# Edits to a minibinder against a Bacteroidota C_GCAxxG_C_C family protein

The target is a C_GCAxxG_C_C family protein from Bacteroidota.

Target sequence: MKKSEIAKEKFQCFNCCQSVLLPFSEESGLPEKTALLLAFGFGGGMGRGATCGAVTGAYMVLGLKNTPVASIPEAKAKIKATVKEFNRKFIEKHGSLVCRELIGYDLSIPEEAEKASEADVFNTICPILVASSVEIIESEF

Starting binder sequence: SEAETRRRVLTAAQGVMFLVLDQDQPDDSPLTLEVERFLEDLESDESLTAVDMLFRMHAFMEEKEQ

Predicted complex (target, then binder):
């Protein structure tokens, strides 16, 4: 089964960030329980409608795919360059990196979170973003 | 092994911490230097489990988002 389809299945139980990270965790040497804990705080645009969980999950995956380097500053430079290309492709397809802009609701506002649920965003828009993030990773990285 | 898991956590955290906290900051900004030092401290402290590192990472990010 494609990792993008696995990610959509995981999204039935986990947040966007966890869902993008999990299909890559075992091959990257990251135990599933650890991956879930790492990505836990990034759902709902980090709880405030900010960077989409599908995007932050991709950042984690791309970090894990980095070639080992001698130092933290070298790792920073390398990951920033890699993610710049990911961001460009994600924005090209979806128009933004920001949760509230992608789904049309700010999940940190209770009334808007309720409206997002009533609009079925989590079964329509969000699974597409999760799958797309995984597909971009696999096709370009 | 626990050492390998710690290394994977550090690697994944680098991917998100620099990009979420530091998108618009120059490489020598105070925030960028704090993130670098934080990650170096996590890497050097061999007494920390992978779970310990995750707790510290989330606390650090919560503090900086204030």
């Amino acid at each position: 089964m494609k990792k993008s389809e696995i990610a959509k299945e995981k999204f039935q139980c986990f947040n966007c960030c966890q869902s993008v990270l999990l299909p890559f965790s075992e091959e990257s040497g990251l135990p599933e329980k650890t991956a879930l804990l790492l990505a836990f705080g990034f759902g709902g645009g980090m709880g405030r409608g900010a960077t989409c969980g599908a995007v932050t999950g991709a950042y984690m995956v791309l970090g894990l795919k980095n070639t080992p380097v001698a130092s933290i500053p070298e790792a920073k430079a390398k990951i920033k360059a890699t993610v710049k290309e990911f961001n460009r492709k994600f924005i090209e397809k979806h128009g933004s990196l920001v949760c509230r802009e992608l789904i049309g609701y700010d999940l940190s506002i209770p009334e808007e979170a309720e409206k997002a649920s009533e609009a079925d965003v989590f079964n329509t828009i969000c699974p597409i973003l999760v799958a797309s993030s995984v597909e971009i990773i696999e096709s370009e990285f | 092994s626990e050492a390998e898991t710690r290394r994977r956590v550090l690697t994944a955290a680098q991917g998100v911490m620099f990009l979420v906290l530091d998108q618009d900051q120059p490489d020598d900004s105070p925030l960028t230097l704090e993130v670098e030092r934080f990650l170096e401290d996590l890497e050097s402290d061999e007494s920390l489990t992978a779970v310990d590192m995750l707790f510290r990472m989330h606390a650090f990010m919560e503090e900086k988002e204030q």

All structures and rankings here are computed predictions, and none reflects a measurement of binding.

## p.Thr11Ile and p.Glu40Trp

What happens when the binder takes isoleucine at position 11 in helix 1 and tryptophan at position 40 in helix 2?

Prediction: The variant ranks about level with the start, which remains the best design so far. Ile11 keeps threonine's contacts with target Gly63 and Leu64 and adds Thr67, but Trp40 only grazes target Ile72, where glutamate rested. The edits may offset each other, or both may matter little.

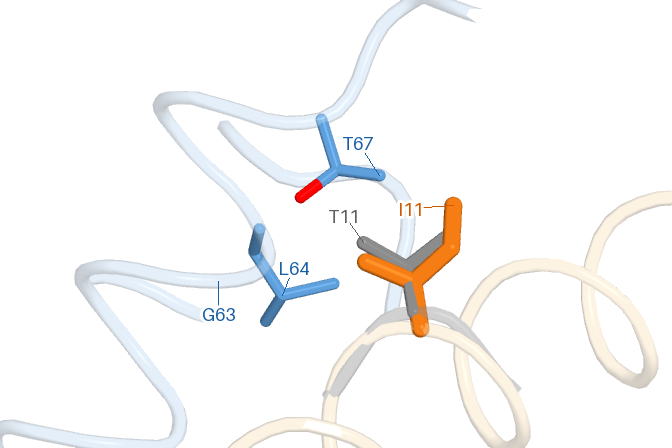
The p.Thr11Ile edit, with the old side chain gray, the new one orange, and target Gly63, Leu64 and Thr67 blue. These views use one predicted model apiece and draw its polar contacts as dashes; some don't hold up in repeat predictions, and the text doesn't count them.

## p.Leu39Met

Does it matter if a branched leucine in binder helix 2 becomes a flexible methionine?

Prediction: The rank hardly moves, and Leu39 stays. Both side chains lie against target Ile72, suggesting that either hydrophobic shape serves. Elsewhere, binder Val16 loses target Thr56 and binder Met57 loses target Leu38, at no evident cost.

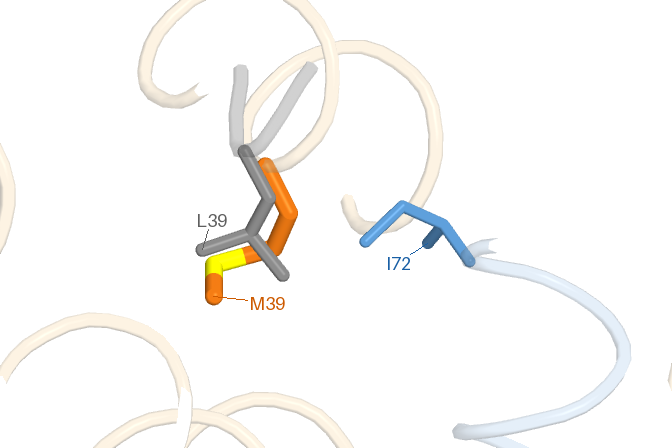
The p.Leu39Met edit beside target Ile72.

## p.Leu10Ser

What if Leu10 in binder helix 1 shrinks to a small, polar serine?

Prediction: The ranking is essentially unchanged, so the edit is left behind. Leucine only brushes target Ile72, and serine makes no lasting contact with the target. There seems to be little here to lose.

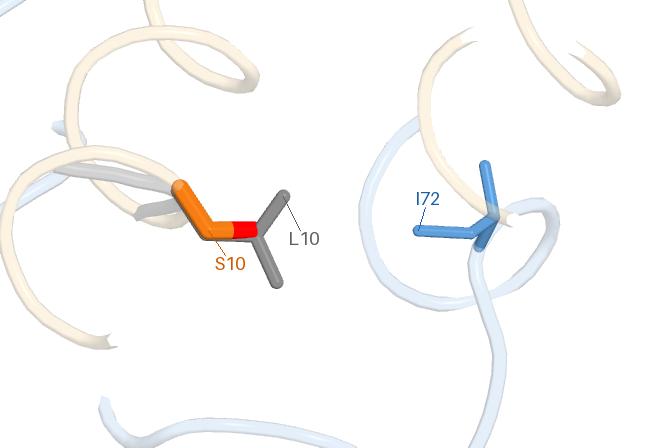
The p.Leu10Ser edit, shown with target Ile72.

## p.Thr5Arg and p.Val16Phe

How does binder helix 1 respond to two larger side chains, one charged and one aromatic?

Prediction: This variant ranks lower and is dropped. Before, Thr5 touches target Pro31, while Val16 nestles among target Phe42, Thr56 and Met60. Afterwards, the binder cannot be placed with confidence. A ring could overcrowd the space that valine fills, although the arginine may also be responsible.

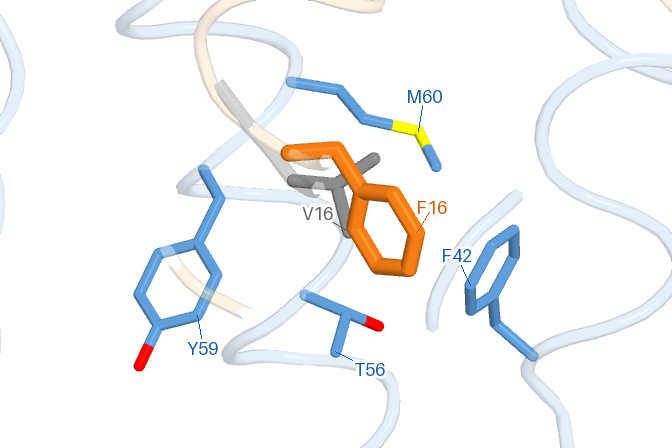
The p.Val16Phe edit among target Phe42, Thr56, Tyr59 and Met60.

## p.Ala12Val

What comes of enlarging Ala12 in binder helix 1 to valine?

Prediction: It ranks alongside the best design so far, which keeps alanine. Valine retains target Met60 and Leu64 and also reaches Leu38. However, binder Arg8 loses target Leu30 and Leu64, and binder Thr11 also loses that Leu64 contact. The extra bulk appears to trade one hydrophobic fit for another.

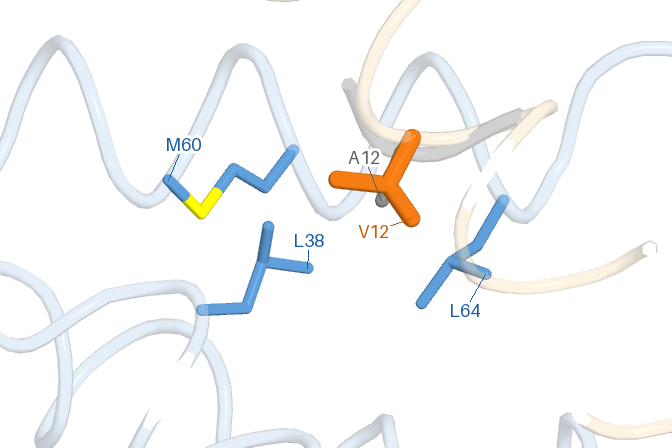
The p.Ala12Val edit with target Leu38, Met60 and Leu64.

## p.Gln14Tyr

Where does a variant land with tyrosine replacing Gln14 in binder helix 1?

Prediction: In about the same place, so Gln14 remains. The ring keeps glutamine's contact with target Ile72 and extends to Ala75. Meanwhile, binder Phe18 and Leu39 lose target Ile72, and binder Leu19 loses target Lys80, which may cancel any gain.

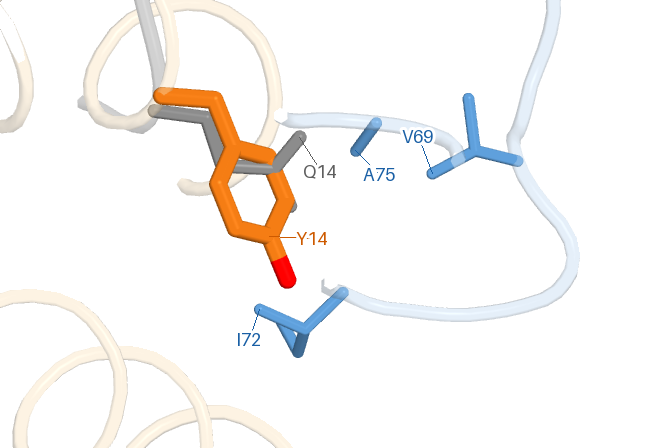
The p.Gln14Tyr edit near target Val69, Ile72 and Ala75.

## p.Leu39Asn and p.Met57Tyr

Suppose binder helix 2 receives an asparagine and helix 3 a tyrosine: what follows?

Prediction: The pair ranks lower, and neither edit is kept. Leu39 and Met57 originally meet target Ile72 and Leu38, respectively, and the variant has no reliable modelled arrangement. A polar amide may suit isoleucine poorly, or a rigid ring may fit less well than methionine. The two effects cannot be separated.

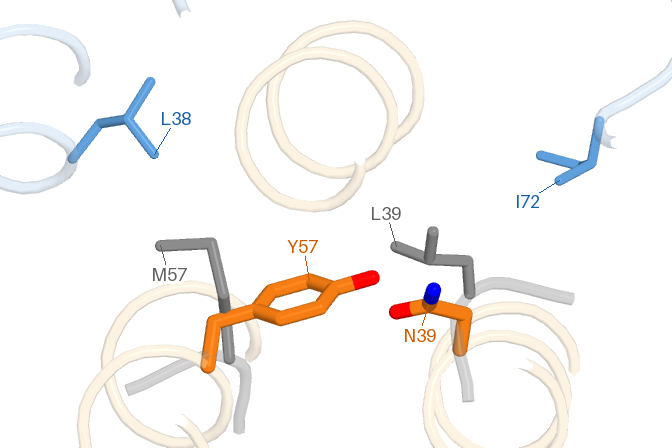
The p.Met57Tyr and p.Leu39Asn edits with target Leu38 and Ile72.

## p.Phe18Asp

What does exchanging an aromatic ring for a negative charge do in binder helix 1?

Prediction: Aspartate ranks lower, so Phe18 stays. Phenylalanine lies against target Ile72 and Lys76, and without it the binder's placement becomes uncertain. Although lysine ends in a positive charge, its stem is hydrocarbon, so this patch plausibly needs nonpolar cover that aspartate cannot supply.

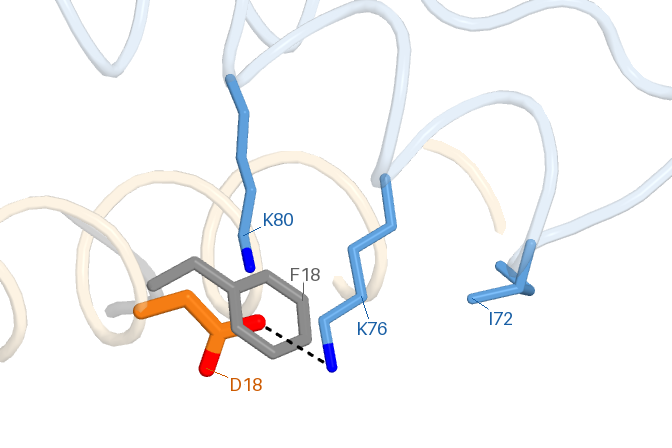
The p.Phe18Asp edit with target Ile72, Lys76 and Lys80.

## p.Asp22Ala

How does the binder fare when Asp22 in helix 1 is trimmed to alanine?

Prediction: The variant ranks higher and becomes the best design so far. Aspartate's salt bridge to target Lys80 gives way to a backbone hydrogen bond with that residue. Binder Leu19 gains target Ile79, binder Gln23 hydrogen-bonds to target Asn87, and binder Asp27 settles against target Lys76. Alanine favors helices and may let its neighbors sit better, outweighing the lost charge pair.

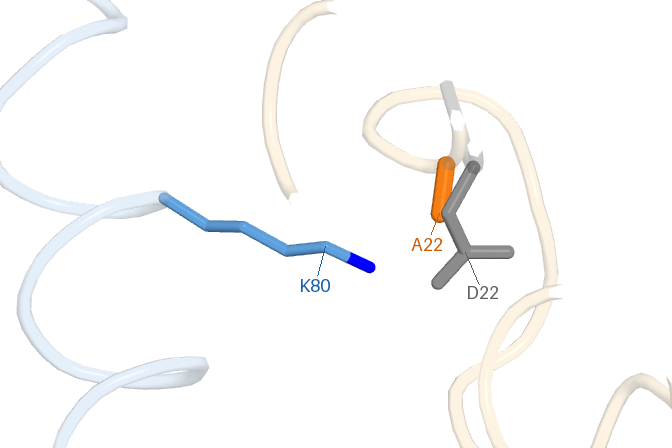
The p.Asp22Ala edit beside target Lys80.

## p.Phe18Ile

With Ala22 in place, what if binder Phe18 becomes isoleucine, another hydrophobic residue?

Prediction: It ranks far lower and is set aside. Where the ring covered target Ile72 and Lys76, there is now no dependable model of the complex. Hydrophobicity alone seems insufficient, perhaps because isoleucine lacks the ring's reach and flat face.

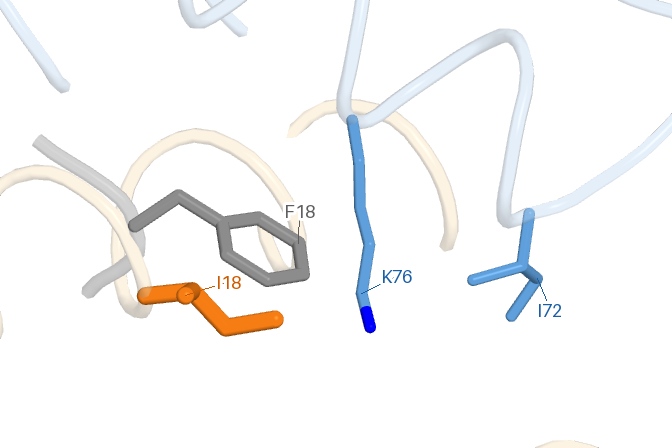
The p.Phe18Ile edit with target Ile72 and Lys76.

## p.Ala12Met and p.Glu36Gln

What results from lengthening Ala12 in binder helix 1 while neutralizing Glu36 in helix 2?

Prediction: A far lower rank results, and both edits are discarded. Ala12 sits against target Met60 and Leu64, while Glu36 touches target Ile72, Pro73 and Lys76, forming a salt bridge with the lysine. The variant's own contacts are too uncertain to read. Methionine may exceed the room that accommodated valine, the lost charge may matter, or both.

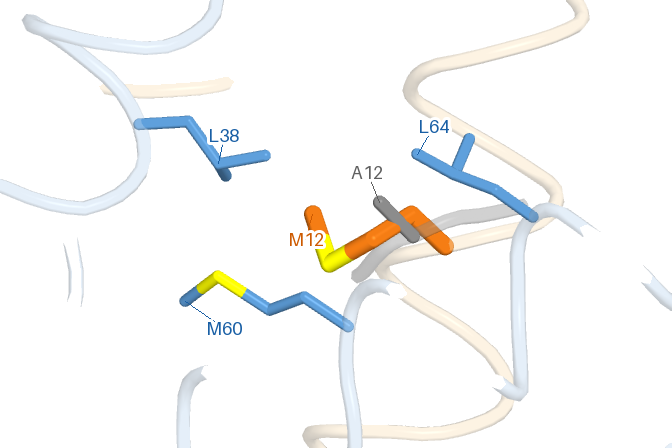
The p.Ala12Met edit among target Leu38, Met60 and Leu64.

## p.Leu54Ile and p.Glu65Leu

In binder helix 3, what is the effect of swapping one leucine for its isomer and a glutamate for leucine?

Prediction: This pair ranks far higher, and both edits join the best design so far. Ile54 meets target Leu37 and Leu38 as leucine did. Leu65 rests against target Met46 and Arg48, which glutamate scarcely reached. Binder Val51 and Phe55 also gain target Leu37, and binder Glu62 forms a salt bridge with target Arg48.

Binder Thr11 loosens from target Gly63 and Leu64, and binder Asp27 loses its backbone hydrogen bond to target Lys76. Closer seating of helix 3 probably outweighs these losses, though neither edit can be credited alone.

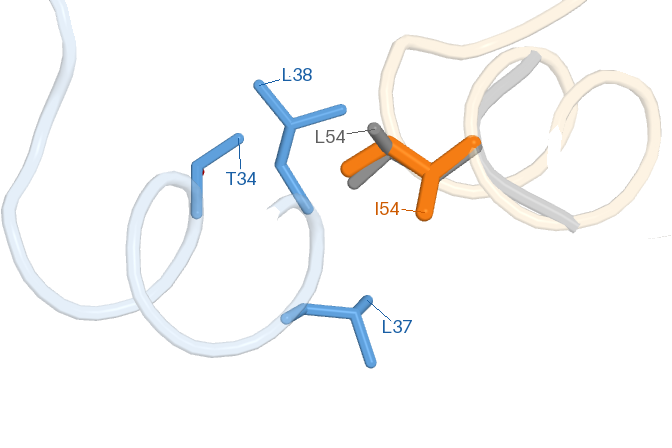
The p.Leu54Ile edit with target Thr34, Leu37 and Leu38.

## p.Leu19Met and p.Glu36Asp

How do two conservative edits, in binder helices 1 and 2, compare with the best design so far?

Prediction: Together they rank far lower and are not adopted. Met19 keeps target Tyr59 and Val83 but gives up Ile79 and Lys80. Asp36 preserves the salt bridge to target Lys76 but loses Ile72 and Pro73. Among other losses, binder Phe18 leaves target Ile72. Preserving charge and hydrophobicity apparently does not guarantee the same fit.

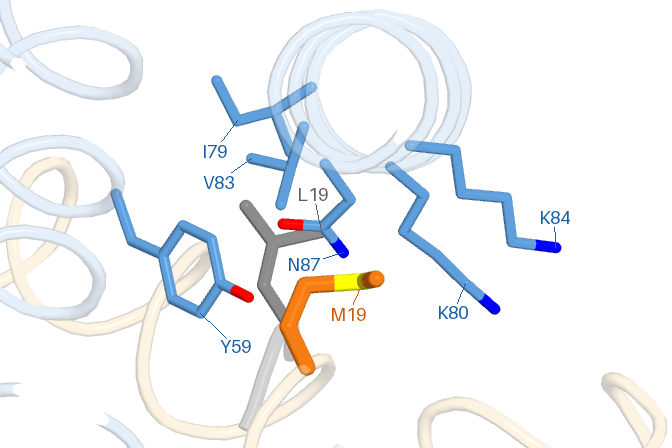
The p.Leu19Met edit with target Tyr59, Ile79, Lys80 and Val83.

## p.Phe18Val

What about a compact valine at position 18 in binder helix 1?

Prediction: Valine ranks far lower, and phenylalanine is retained. The ring's contacts with target Ile72 and Lys76 vanish without a stable replacement, and neighboring binder Leu19 loses target Ile79 and Lys80. Gains elsewhere do not compensate. Taken with aspartate and isoleucine, this suggests that the site needs a large nonpolar side chain.

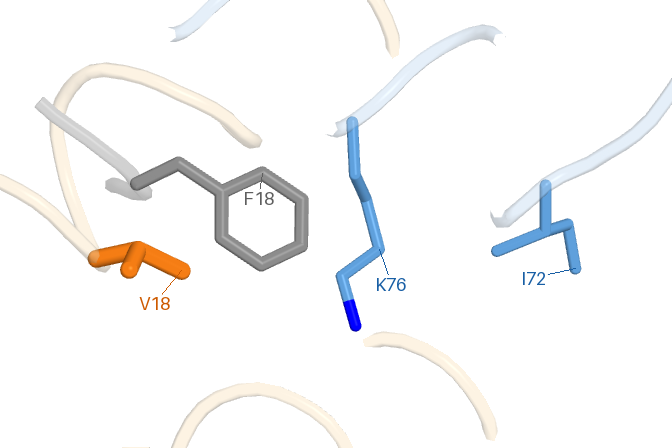
The p.Phe18Val edit near target Ile72 and Lys76.

## p.Glu40Arg and p.Glu62Ala

What happens if a charge is reversed in binder helix 2 and another is removed from helix 3?

Prediction: The variant ranks lower, so both glutamates stay. Arg40 only skims target Ile72, against which Glu40 rested, and Ala62 forfeits the salt bridge to target Arg48. Losing that pairing is a plausible cause, but neither edit is tested alone.

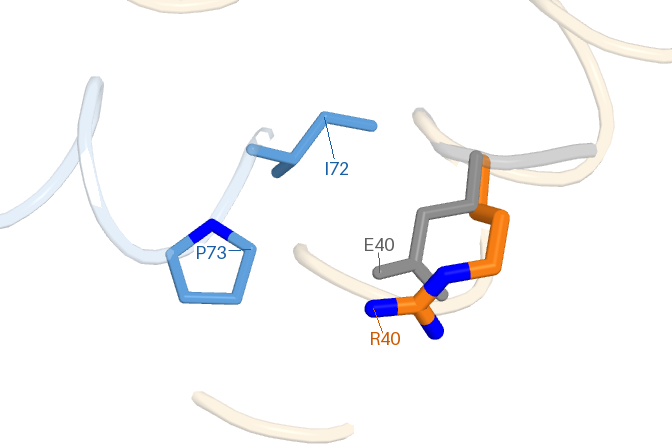
The p.Glu40Arg edit beside target Ile72 and Pro73.

## p.Thr11Gln

How does a longer polar side chain perform at position 11 in binder helix 1?

Prediction: Glutamine ranks higher and is carried forward. Threonine by now makes only glancing contact with target Gly63 and Leu64. Gln11 leans on target Leu64 and hydrogen-bonds to the backbone of Leu64 and Asn66, although binder Val16 loses target Tyr59. Reach combined with a polar tip likely explains the gain, since the isoleucine tried earlier has no side-chain group for such bonds.

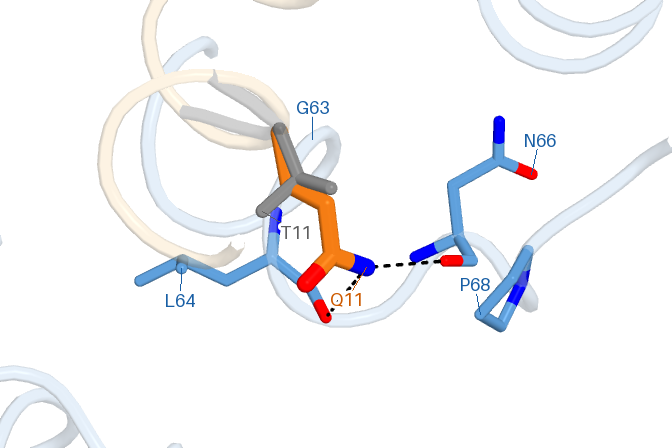
The p.Thr11Gln edit with target Gly63, Leu64, Asn66 and Pro68.

## p.Thr32Ser

Does removing a methyl group from Thr32 in binder helix 2 shift the ranking?

Prediction: The two designs roughly tie, and Thr32 stays. Threonine nestles against target Lys76, whereas serine hydrogen-bonds to it. Binder Asp27 exchanges its salt bridge with that lysine for a backbone hydrogen bond and close contact. These look like comparable ways of holding one side chain.

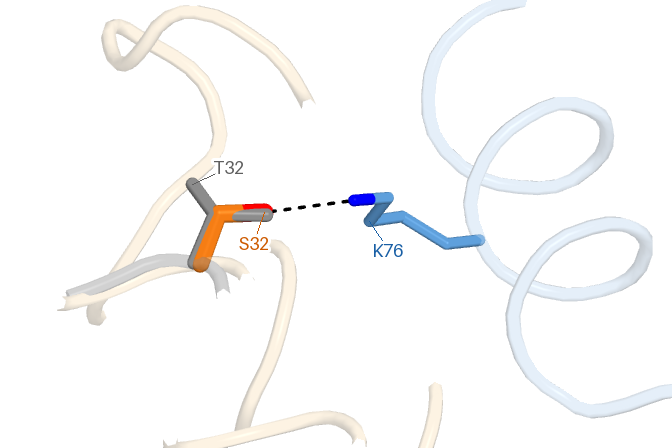
The p.Thr32Ser edit beside target Lys76.

## p.Gln14Tyr and p.Leu19Tyr

What do tyrosines at both positions 14 and 19 do for binder helix 1?

Prediction: The combination ranks lower and is not kept. Tyr14 again touches target Ile72 and Ala75. Tyr19 retains target Tyr59 and Val83 and reaches Leu97, but loses Ile79 and Lys80. Binder Val20 and Gln23 also lose target Tyr59. Because p.Gln14Tyr alone was neutral, albeit in an earlier design, p.Leu19Tyr is the likelier cause.

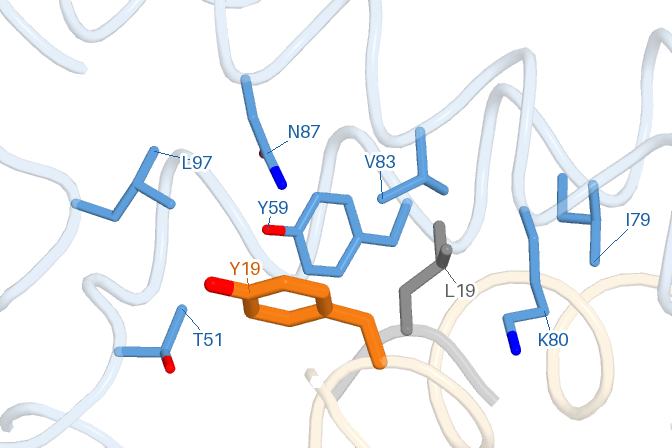
The p.Leu19Tyr edit with target Tyr59, Ile79, Lys80, Val83 and Leu97.

## p.Thr11Gln, p.Asp22Ala, p.Leu54Ile and p.Glu65Leu together

The best design overall carries these four edits. It ranks far higher than the start, and its interface is predicted with confidence.

Final binder sequence: SEAETRRRVLQAAQGVMFLVLAQDQPDDSPLTLEVERFLEDLESDESLTAVDMIFRMHAFMEEKLQ

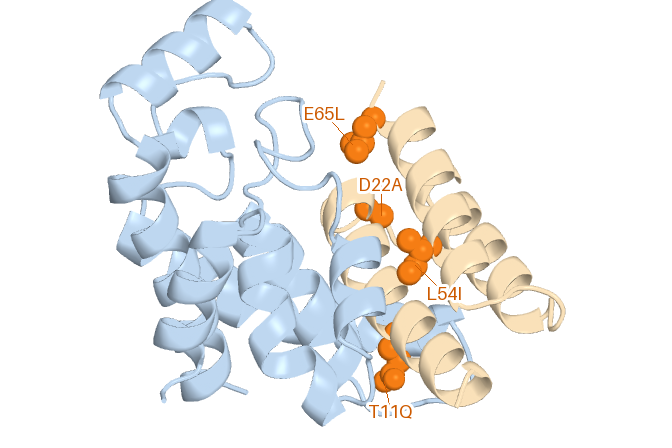
The final complex, with the target pale blue, the binder pale orange, and side chains that differ from the start as orange spheres.

What, then, does this target want from a binder?

In helix 1, the predictions favor a closely fitted hydrophobic center: a small residue at 12 against target Met60 and Leu64, valine at 16 against target Phe42, phenylalanine at 18 across target Ile72 and Lys76, and leucine at 19 among target Tyr59, Ile79, Lys80 and Val83. On either side, they favor glutamine at 11, reaching the target's backbone, and alanine over aspartate at 22.

In helices 2 and 3, the favored design pairs Glu36 with target Lys76 and Glu62 with target Arg48. Its nonpolar Leu39 meets target Ile72, its Ile54 and Met57 cover the patch around target Leu38, and its Leu65 lies against target Met46 and Arg48.

The predictions argue most clearly against shrinking binder Phe18. More tentatively, because the edits came in pairs, they disfavor much bulkier residues at binder positions 12 and 16, reshaping position 19, and replacing the glutamates at 36 and 62.